A cysteine, set in a strand between an alanine and a glutamate, marked the site on our target, the divalent-cation tolerance protein CutA from Actinomycetota. Facing it was a nanobody.

The target's sequence: MTDPICEVIITGPDPDWLASFTHALVNDRLAACGHNIAPIRSIYRWAGVVHDACEARVALHTRSSCVAAIVERANREHPYEVPCVIATPIVEANPAYEAWILEETAG

The starting nanobody: EVQLVESGGGLVQPGGSLRLSCAASGFNFFYYDMYWVRQAPGKGLEWVSEISEGGGTKKYADSVEGRFTISRDNAKNTLYLQMNSLRPEDTAVYYCAKGLSPRLKKKEPFDSRGQGTLVTVSS

Computed backbone of the complex, before any changes:
Amino acid sequence: MTDPICEVIITGPDPDWLASFTHALVNDRLAACGHNIAPIRSIYRWAGVVHDACEARVALHTRSSCVAAIVERANREHPYEVPCVIATPIVEANPAYEAWILEETAG
Amino acid sequence: EVQLVESGGGLVQPGGSLRLSCAASGFNFFYYDMYWVRQAPGKGLEWVSEISEGGGTKKYADSVEGRFTISRDNAKNTLYLQMNSLRPEDTAVYYCAKGLSPRLKKKEPFDSRGQGTLVTVSS
Repeated sequence: MTDPICEVIITGPDPDWLASFTHALVNDRLAACGHNIAPIRSIYRWAGVVHDACEARVALHTRSSCVAAIVERANREHPYEVPCVIATPIVEANPAYEAWILEETAG
Repeated sequence: EVQLVESGGGLVQPGGSLRLSCAASGFNFFYYDMYWVRQAPGKGLEWVSEISEGGGTKKYADSVEGRFTISRDNAKNTLYLQMNSLRPEDTAVYYCAKGLSPRLKKKEPFDSRGQGTLVTVSS
């Protein structure tokens, strides 16, 4: 039975920190890859105030069974009080790419 | 690397005016709250003024309200403090500082400041 694959989005306040976090996830086989982009313009409400801020964002490709571990690590290591870590199922992919994701996240 | 370079300090007589500048580099200046803080001889740091990200909200310590005006020029990555009606008690080293995200676990208002510029108000 093949584990479903997903895209996990994480944002952070600093692109270098987020890249280092991505390195750690890939090294530990919690993600096959992470596409890091910065700067992003982030508009959000926090403690009653709407902010307009600069952030970084990563899209990870991994198996769904890794998501809980990624969330746990983010809650422990992420500098934000409430980190953005969300997963979206990948419904179809290039079969070779999907096989690669599963191979690089086999634990 | 975050760099903040203050300038514009000097010796001025009571009742005089000075305009401080802070040149910022190494970060996207527009997106951060910015602060002026000061340290009088033998005293701790005192918050003087802050300006919100984007420049929409300005706040001042009671001791300077009505005399000092904070502003920012986001095109030039520069923070300013216009100081009018200066008093001897305004004598201090003035620092600009970059704000931190309010979402951080650490609840400090700022993480970086410059080297400072000395303002001396005396006859």

Everything said here about binding was inferred from computed structures, and nothing was measured. Residues were numbered sequentially along each chain, not by an antibody scheme. Each design was built from the best so far, which I'll call the template.

The first edit was K105N, in CDR3. The binder's Lys105 hydrogen-bonded to the target backbone at Asn75, His78 and Pro79, and rested against Tyr80. Against the template, the edit was predicted to leave a poorer binder. No reliable pose emerged; asparagine was probably too short to reach as lysine had.

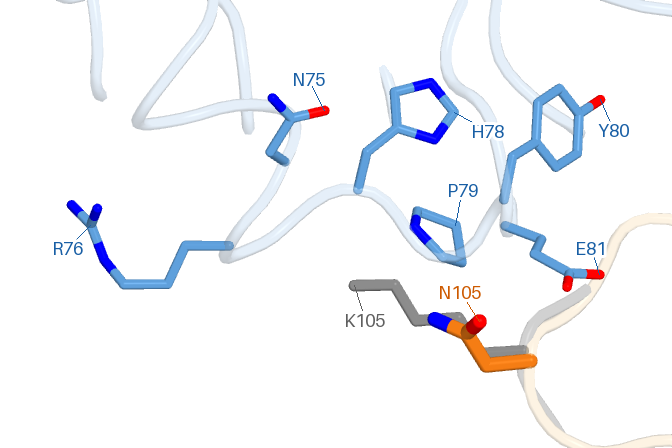
K105N, with the old side chain gray, the new one orange, and target residues including Asn75, His78 and Tyr80 blue. Throughout, dashed lines are the polar contacts of just the one model drawn; the text counts only contacts that most of the models share.

Next came Y31L, in CDR1, where the tyrosine lay against the target's Arg41, Asp52, Ala53 and Cys54. When assessed, this design was predicted to underperform the template. It could not be placed with confidence, perhaps because leucine lacked a broad, flat ring to cover that surface.

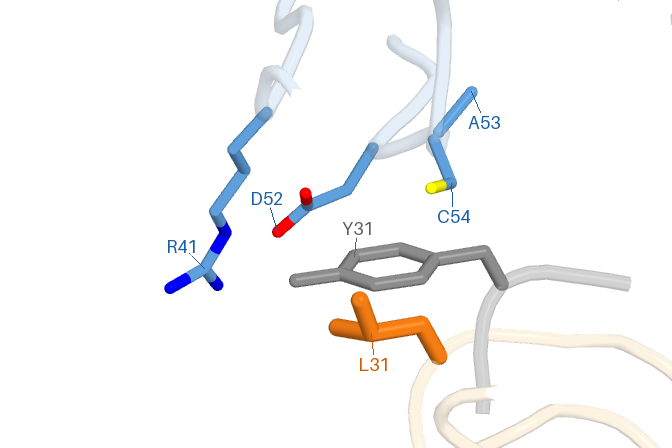
Y31L beside the target's Arg41, Asp52, Ala53 and Cys54.

The third design paired N28V with K105H. Asn28, in CDR1, touched the target's Cys54, while the binder's Lys105 held the target backbone around His78. Predicted binding suffered, and the pose was uncertain. Losing lysine's reach again was a plausible cause, though the two edits could not be separated.

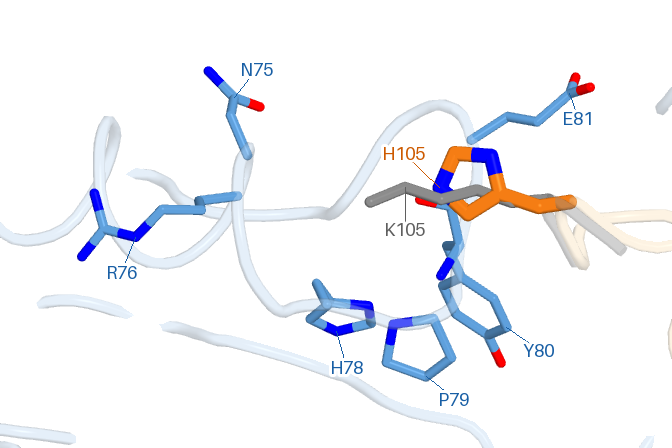
K105H near the target's Asn75, His78, Pro79 and Tyr80.

R103G changed a CDR3 arginine that nestled against the target's Tyr44, Trp46 and Tyr80, formed a salt bridge with Glu55, and hydrogen-bonded to Tyr80 and the Glu81 backbone. The computed binding outlook was negative. No trustworthy pose remained, presumably because glycine offered neither charge for the acid nor surface for the rings.

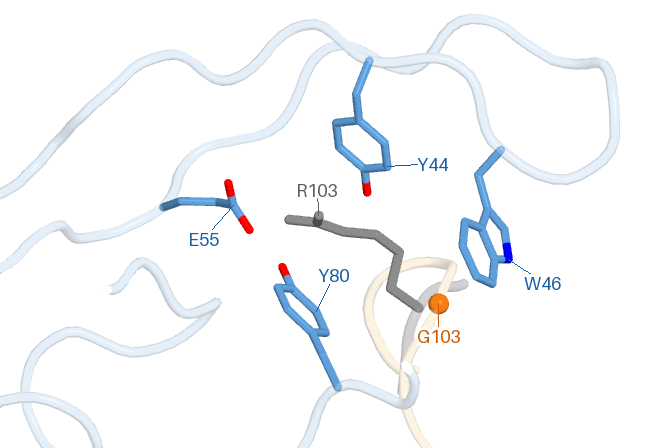
R103G among the target's Tyr44, Trp46, Glu55 and Tyr80.

R103A put a methyl group at the same position, facing those rings and that acid. On this prediction, binding would be weaker, and again the pose was unresolved. Since alanine is less flexible than glycine, the missing arginine side chain looked like the shared cause.

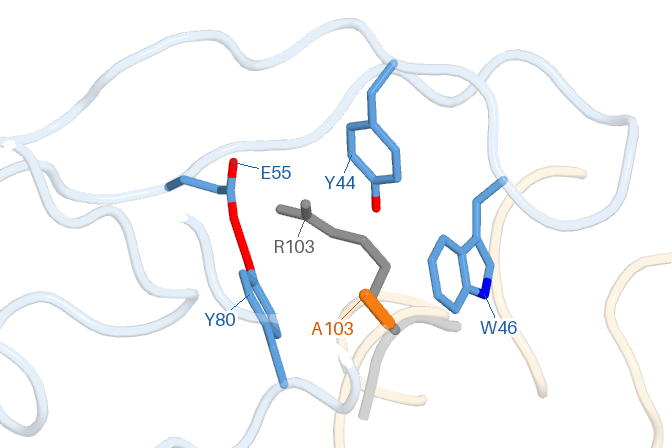
R103A with the target's Tyr44, Trp46, Glu55 and Tyr80.

G54F placed a ring in CDR2, where glycine had made no steady contact. Owing to this edit, the modelled complex strengthened greatly, and the design became the template. The binder's Phe54 packed against the target's Arg41 and Cys54. CDR1 also resettled: Asn28 gained hydrogen bonds to the target's Asp14 and Asp16, Phe30 met its Pro39, and Tyr31 left its Arg41. The gain probably reflected both the added packing and this shifted fit.

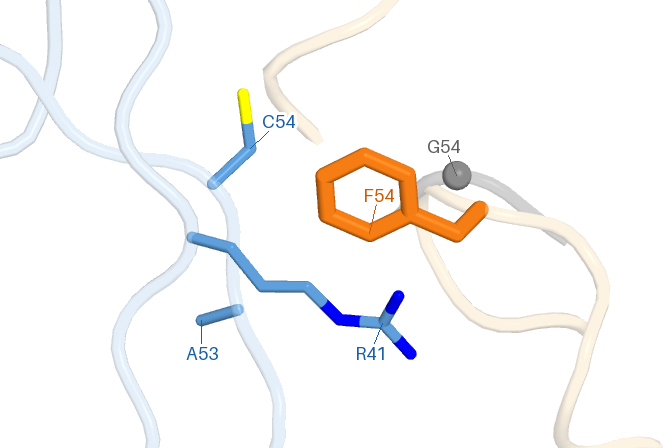
G54F by the target's Arg41, Ala53 and Cys54, with the old binder laid onto the new pose.

Then S101M and R103I came together in CDR3. Ser101 only grazed the target's Tyr44 and Tyr80, while Arg103 joined the target's aromatic cluster and Glu55. The pair was predicted to leave a far poorer binder than the template, with no dependable pose. Isoleucine could not replace the salt bridge, although methionine may have contributed too.

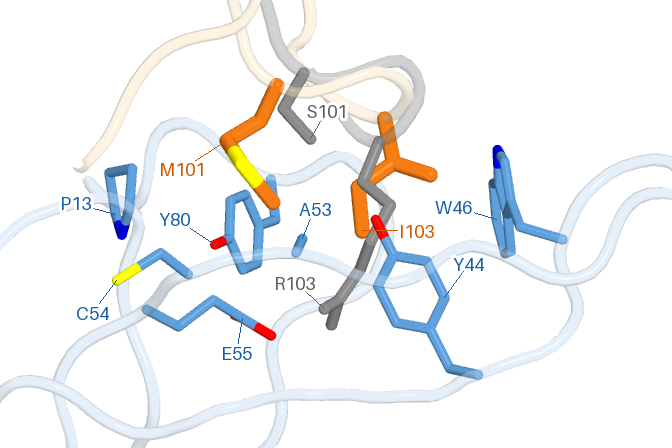
R103I and S101M amid target residues including Tyr44, Trp46, Glu55 and Tyr80.

K105V replaced the lysine that bonded to the target backbone and now leaned on both Tyr80 and Glu81. In the prediction, this design underperformed the template. Valine kept the main-chain bond to the target's Pro79 and touched Glu81, but lost the bonds to Asn75 and His78 and the Tyr80 packing. That suggested a need for a long side chain with a hydrogen-donating tip.

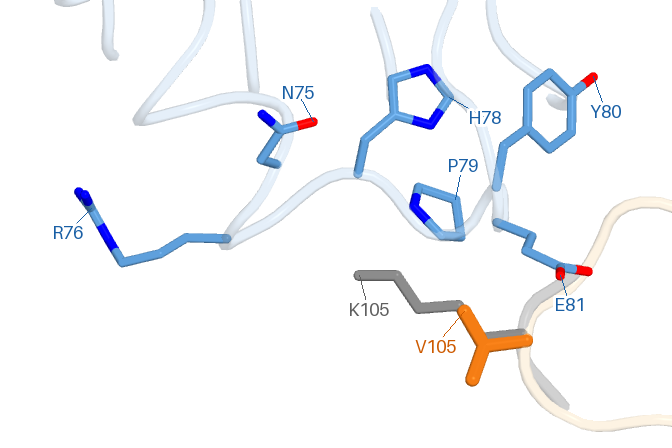
K105V alongside the target's Asn75, His78, Pro79 and Glu81.

N28V was then tried alone, on an asparagine now bonded to the target's Asp14 and Asp16 and touching Pro15. Here predicted binding suffered badly. No convincing pose was found, most likely because valine's side chain could donate no hydrogen bonds to the aspartates.

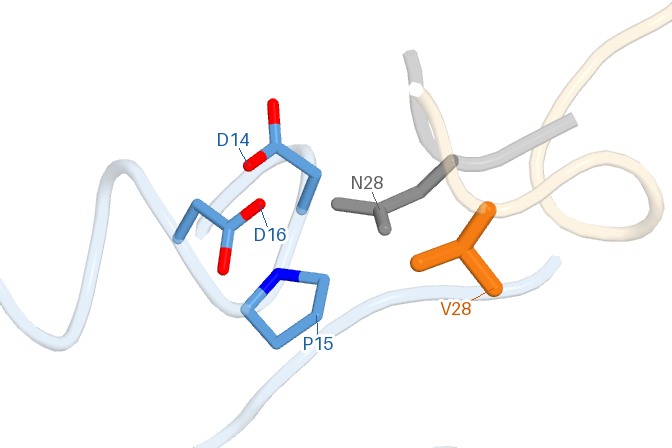
N28V next to the target's Asp14, Pro15 and Asp16.

F54D exchanged the ring lying on the target's Arg41 and Cys54 for a small acid. The computed outlook was strongly negative, and the binder had no clear placement. Even with an arginine nearby, this spot apparently valued packing surface over an opposite charge.

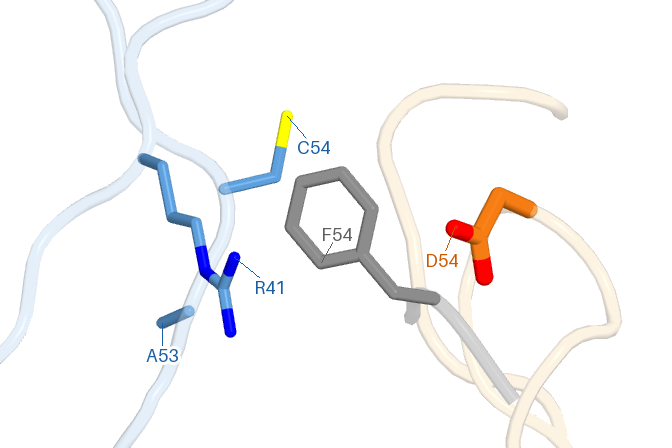
F54D facing the target's Arg41, Ala53 and Cys54.

Another design combined Y31L and K107I. The binder's Tyr31 now covered the target's Pro15, Ala38, Pro39, Cys54 and Glu55, and Lys107, in CDR3, formed a salt bridge with the target's Glu81. On this prediction, the edits would make binding much weaker. The pose was unreliable, and the lost ring, the lost charge or both could have been responsible.

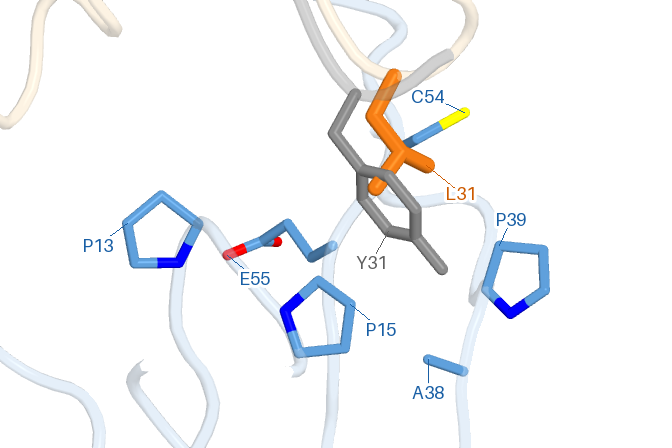
Y31L with target residues including Pro15, Ala38, Pro39 and Cys54.

E53H altered a CDR2 glutamate resting on the target's Ala53 and Cys54. With this edit, the modelled complex weakened. Histidine kept both contacts and added a hydrogen bond to the target's Asp52 backbone, but the binder's neighbouring Phe54 came off Cys54. The new bond may not have paid for that disturbed packing.

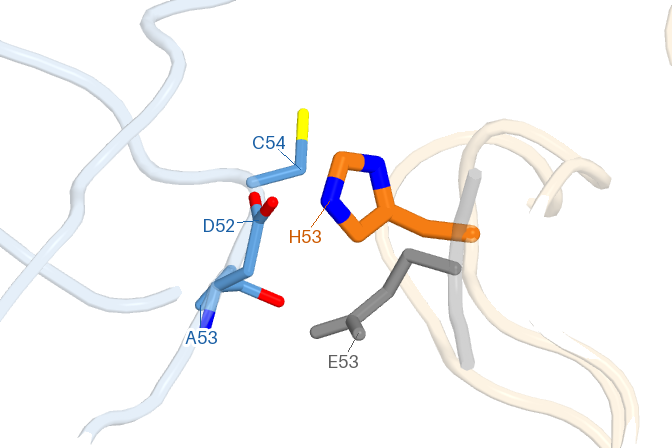
E53H against the target's Asp52, Ala53 and Cys54.

Y31F and D33E arrived together in CDR1. The tyrosine sat on the patch around the target's Pro15 and Pro39, and the aspartate had no steady partner. The pair was predicted to make a better binder, and both edits entered the template. Phe31 kept the tyrosine's contacts and added the target's Ala56, while the binder's Glu33 still made no lasting contact. A ring without a hydroxyl might have suited this largely nonpolar patch, but neither edit was tested alone.

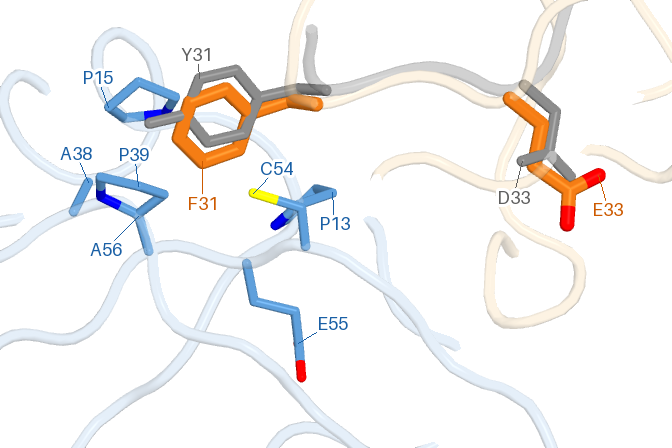
Y31F and D33E, shown with target residues including Pro15, Pro39, Cys54 and Ala56.

L104G removed a CDR3 side chain that lay on the target's Pro79 and Tyr80. Once assessed, the design was expected to underperform the template. Glycine merely brushed that loop. The binder's Arg103 gained hydrogen bonds to the target's Tyr44 and Tyr80, and Lys105 settled on its Pro79, but these apparently did not make up for leucine's nonpolar contact.

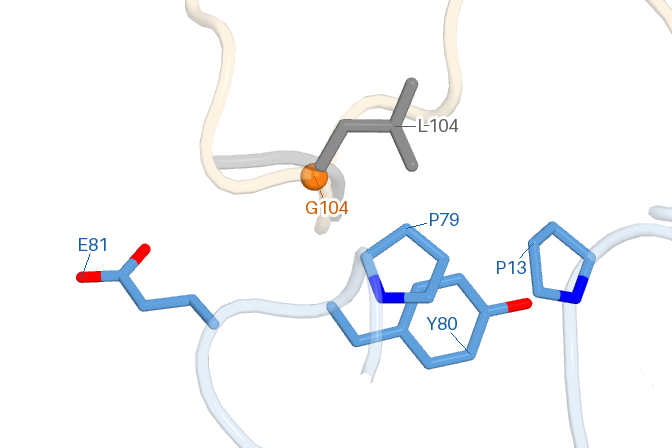
L104G near the target's Pro13, Pro79, Tyr80 and Glu81.

G56T changed a CDR2 glycine that only skimmed the target's Arg41 and Asp52. Predicted binding improved, and the edit was carried into the template. Threonine made a hydrogen bond to Asp52, so a small polar side chain had probably turned a near miss into a useful contact.

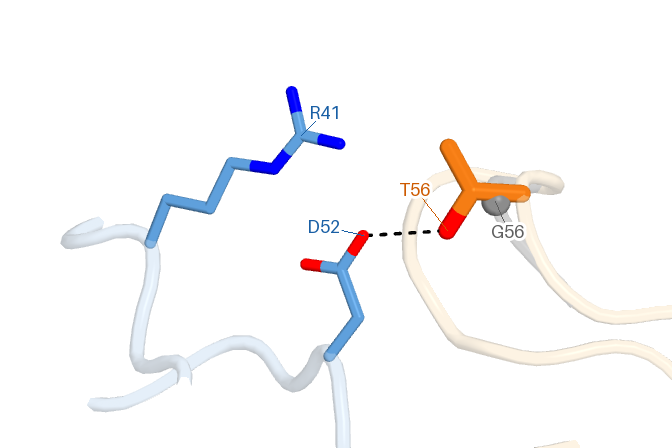
G56T beside the target's Arg41 and Asp52.

F54G restored glycine where the ring touched the target's Arg41, Ala53 and Cys54. The computed outlook was sharply negative. Glycine held no steady contact, the binder's Glu53 left the target's Ala53, and the bond from Thr56 to the target's Asp52 vanished, although the binder's Lys105 gained packing on Pro79 of the target. The ring therefore seemed to steady its CDR2 neighbours as well.

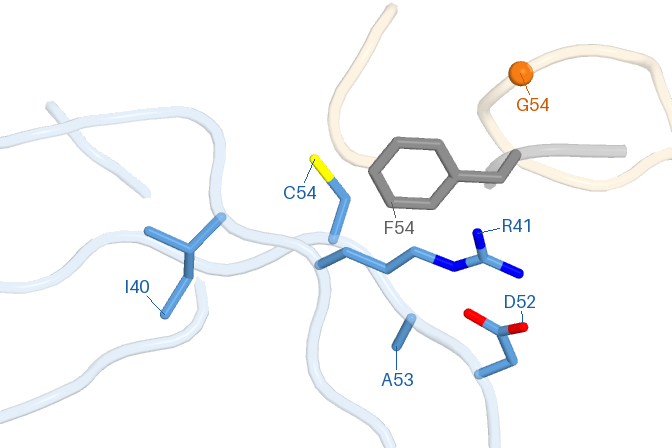
F54G with the target's Ile40, Arg41, Asp52, Ala53 and Cys54.

N28I was combined with S101D. The asparagine bonded to the target's Asp14 and Asp16 and touched Pro15, while the serine lightly brushed Tyr44 and Tyr80. On this prediction, binding would be far weaker. Isoleucine kept the Pro15 contact but lost both hydrogen bonds. The new aspartate packed against the target's Tyr80, and the binder's Arg103 gained bonds to both target tyrosines and packing on Glu55. The lost bonds echoed N28V, though a cost from S101D could not be excluded.

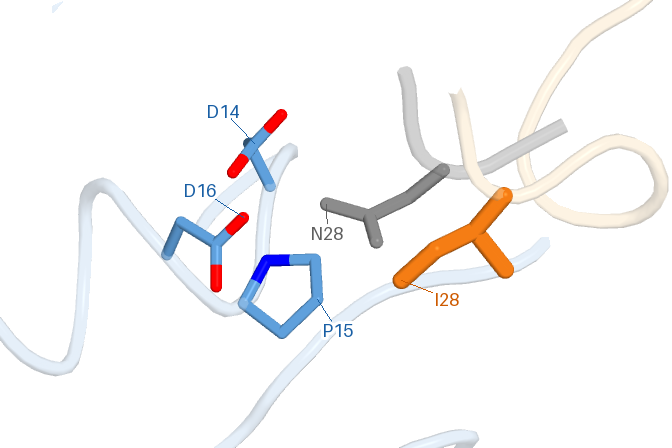
N28I at the target's Asp14, Pro15 and Asp16.

The best design overall thus carried Y31F, D33E, G54F and G56T. It had a confidently modelled interface and was predicted to bind far better than the start.

Its sequence: EVQLVESGGGLVQPGGSLRLSCAASGFNFFFYEMYWVRQAPGKGLEWVSEISEFGTTKKYADSVEGRFTISRDNAKNTLYLQMNSLRPEDTAVYYCAKGLSPRLKKKEPFDSRGQGTLVTVSS

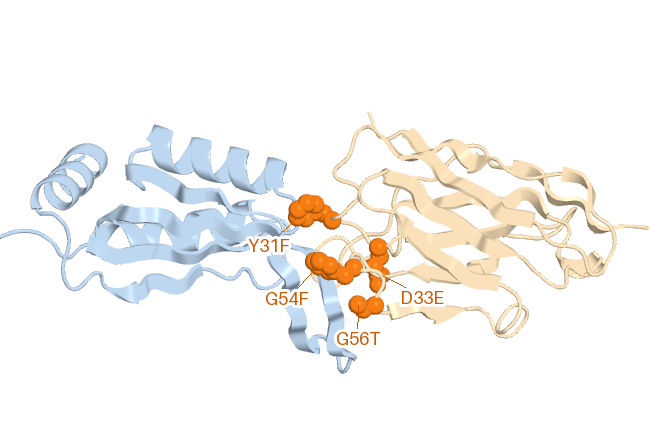
The whole final complex, with the target pale blue, the binder pale orange, and side chains that differ from the start as orange spheres.

So what did this target want from a binder? In CDR1, the predictions favored a hydrogen-bond donor, Asn28, for the target's Asp14 and Asp16, and an aromatic ring at position 31 over its prolines, with phenylalanine doing best in company with Glu33. In CDR2, they favored Phe54 against the target's Arg41 and Cys54, glutamate over histidine at position 53, and a small polar Thr56 for the target's Asp52.

In CDR3, they favored Arg103 for the target's aromatic cluster and Glu55, a nonpolar Leu104 on its Pro79 and Tyr80, and a long Lys105 reaching its backbone. The binder's Lys107 kept a salt bridge, but was never edited alone. The changes to avoid, by these predictions, were stripping away the rings or the leucine, shortening the basic side chains at 103 and 105, and putting a nonpolar residue at 28, opposite the target's two aspartates.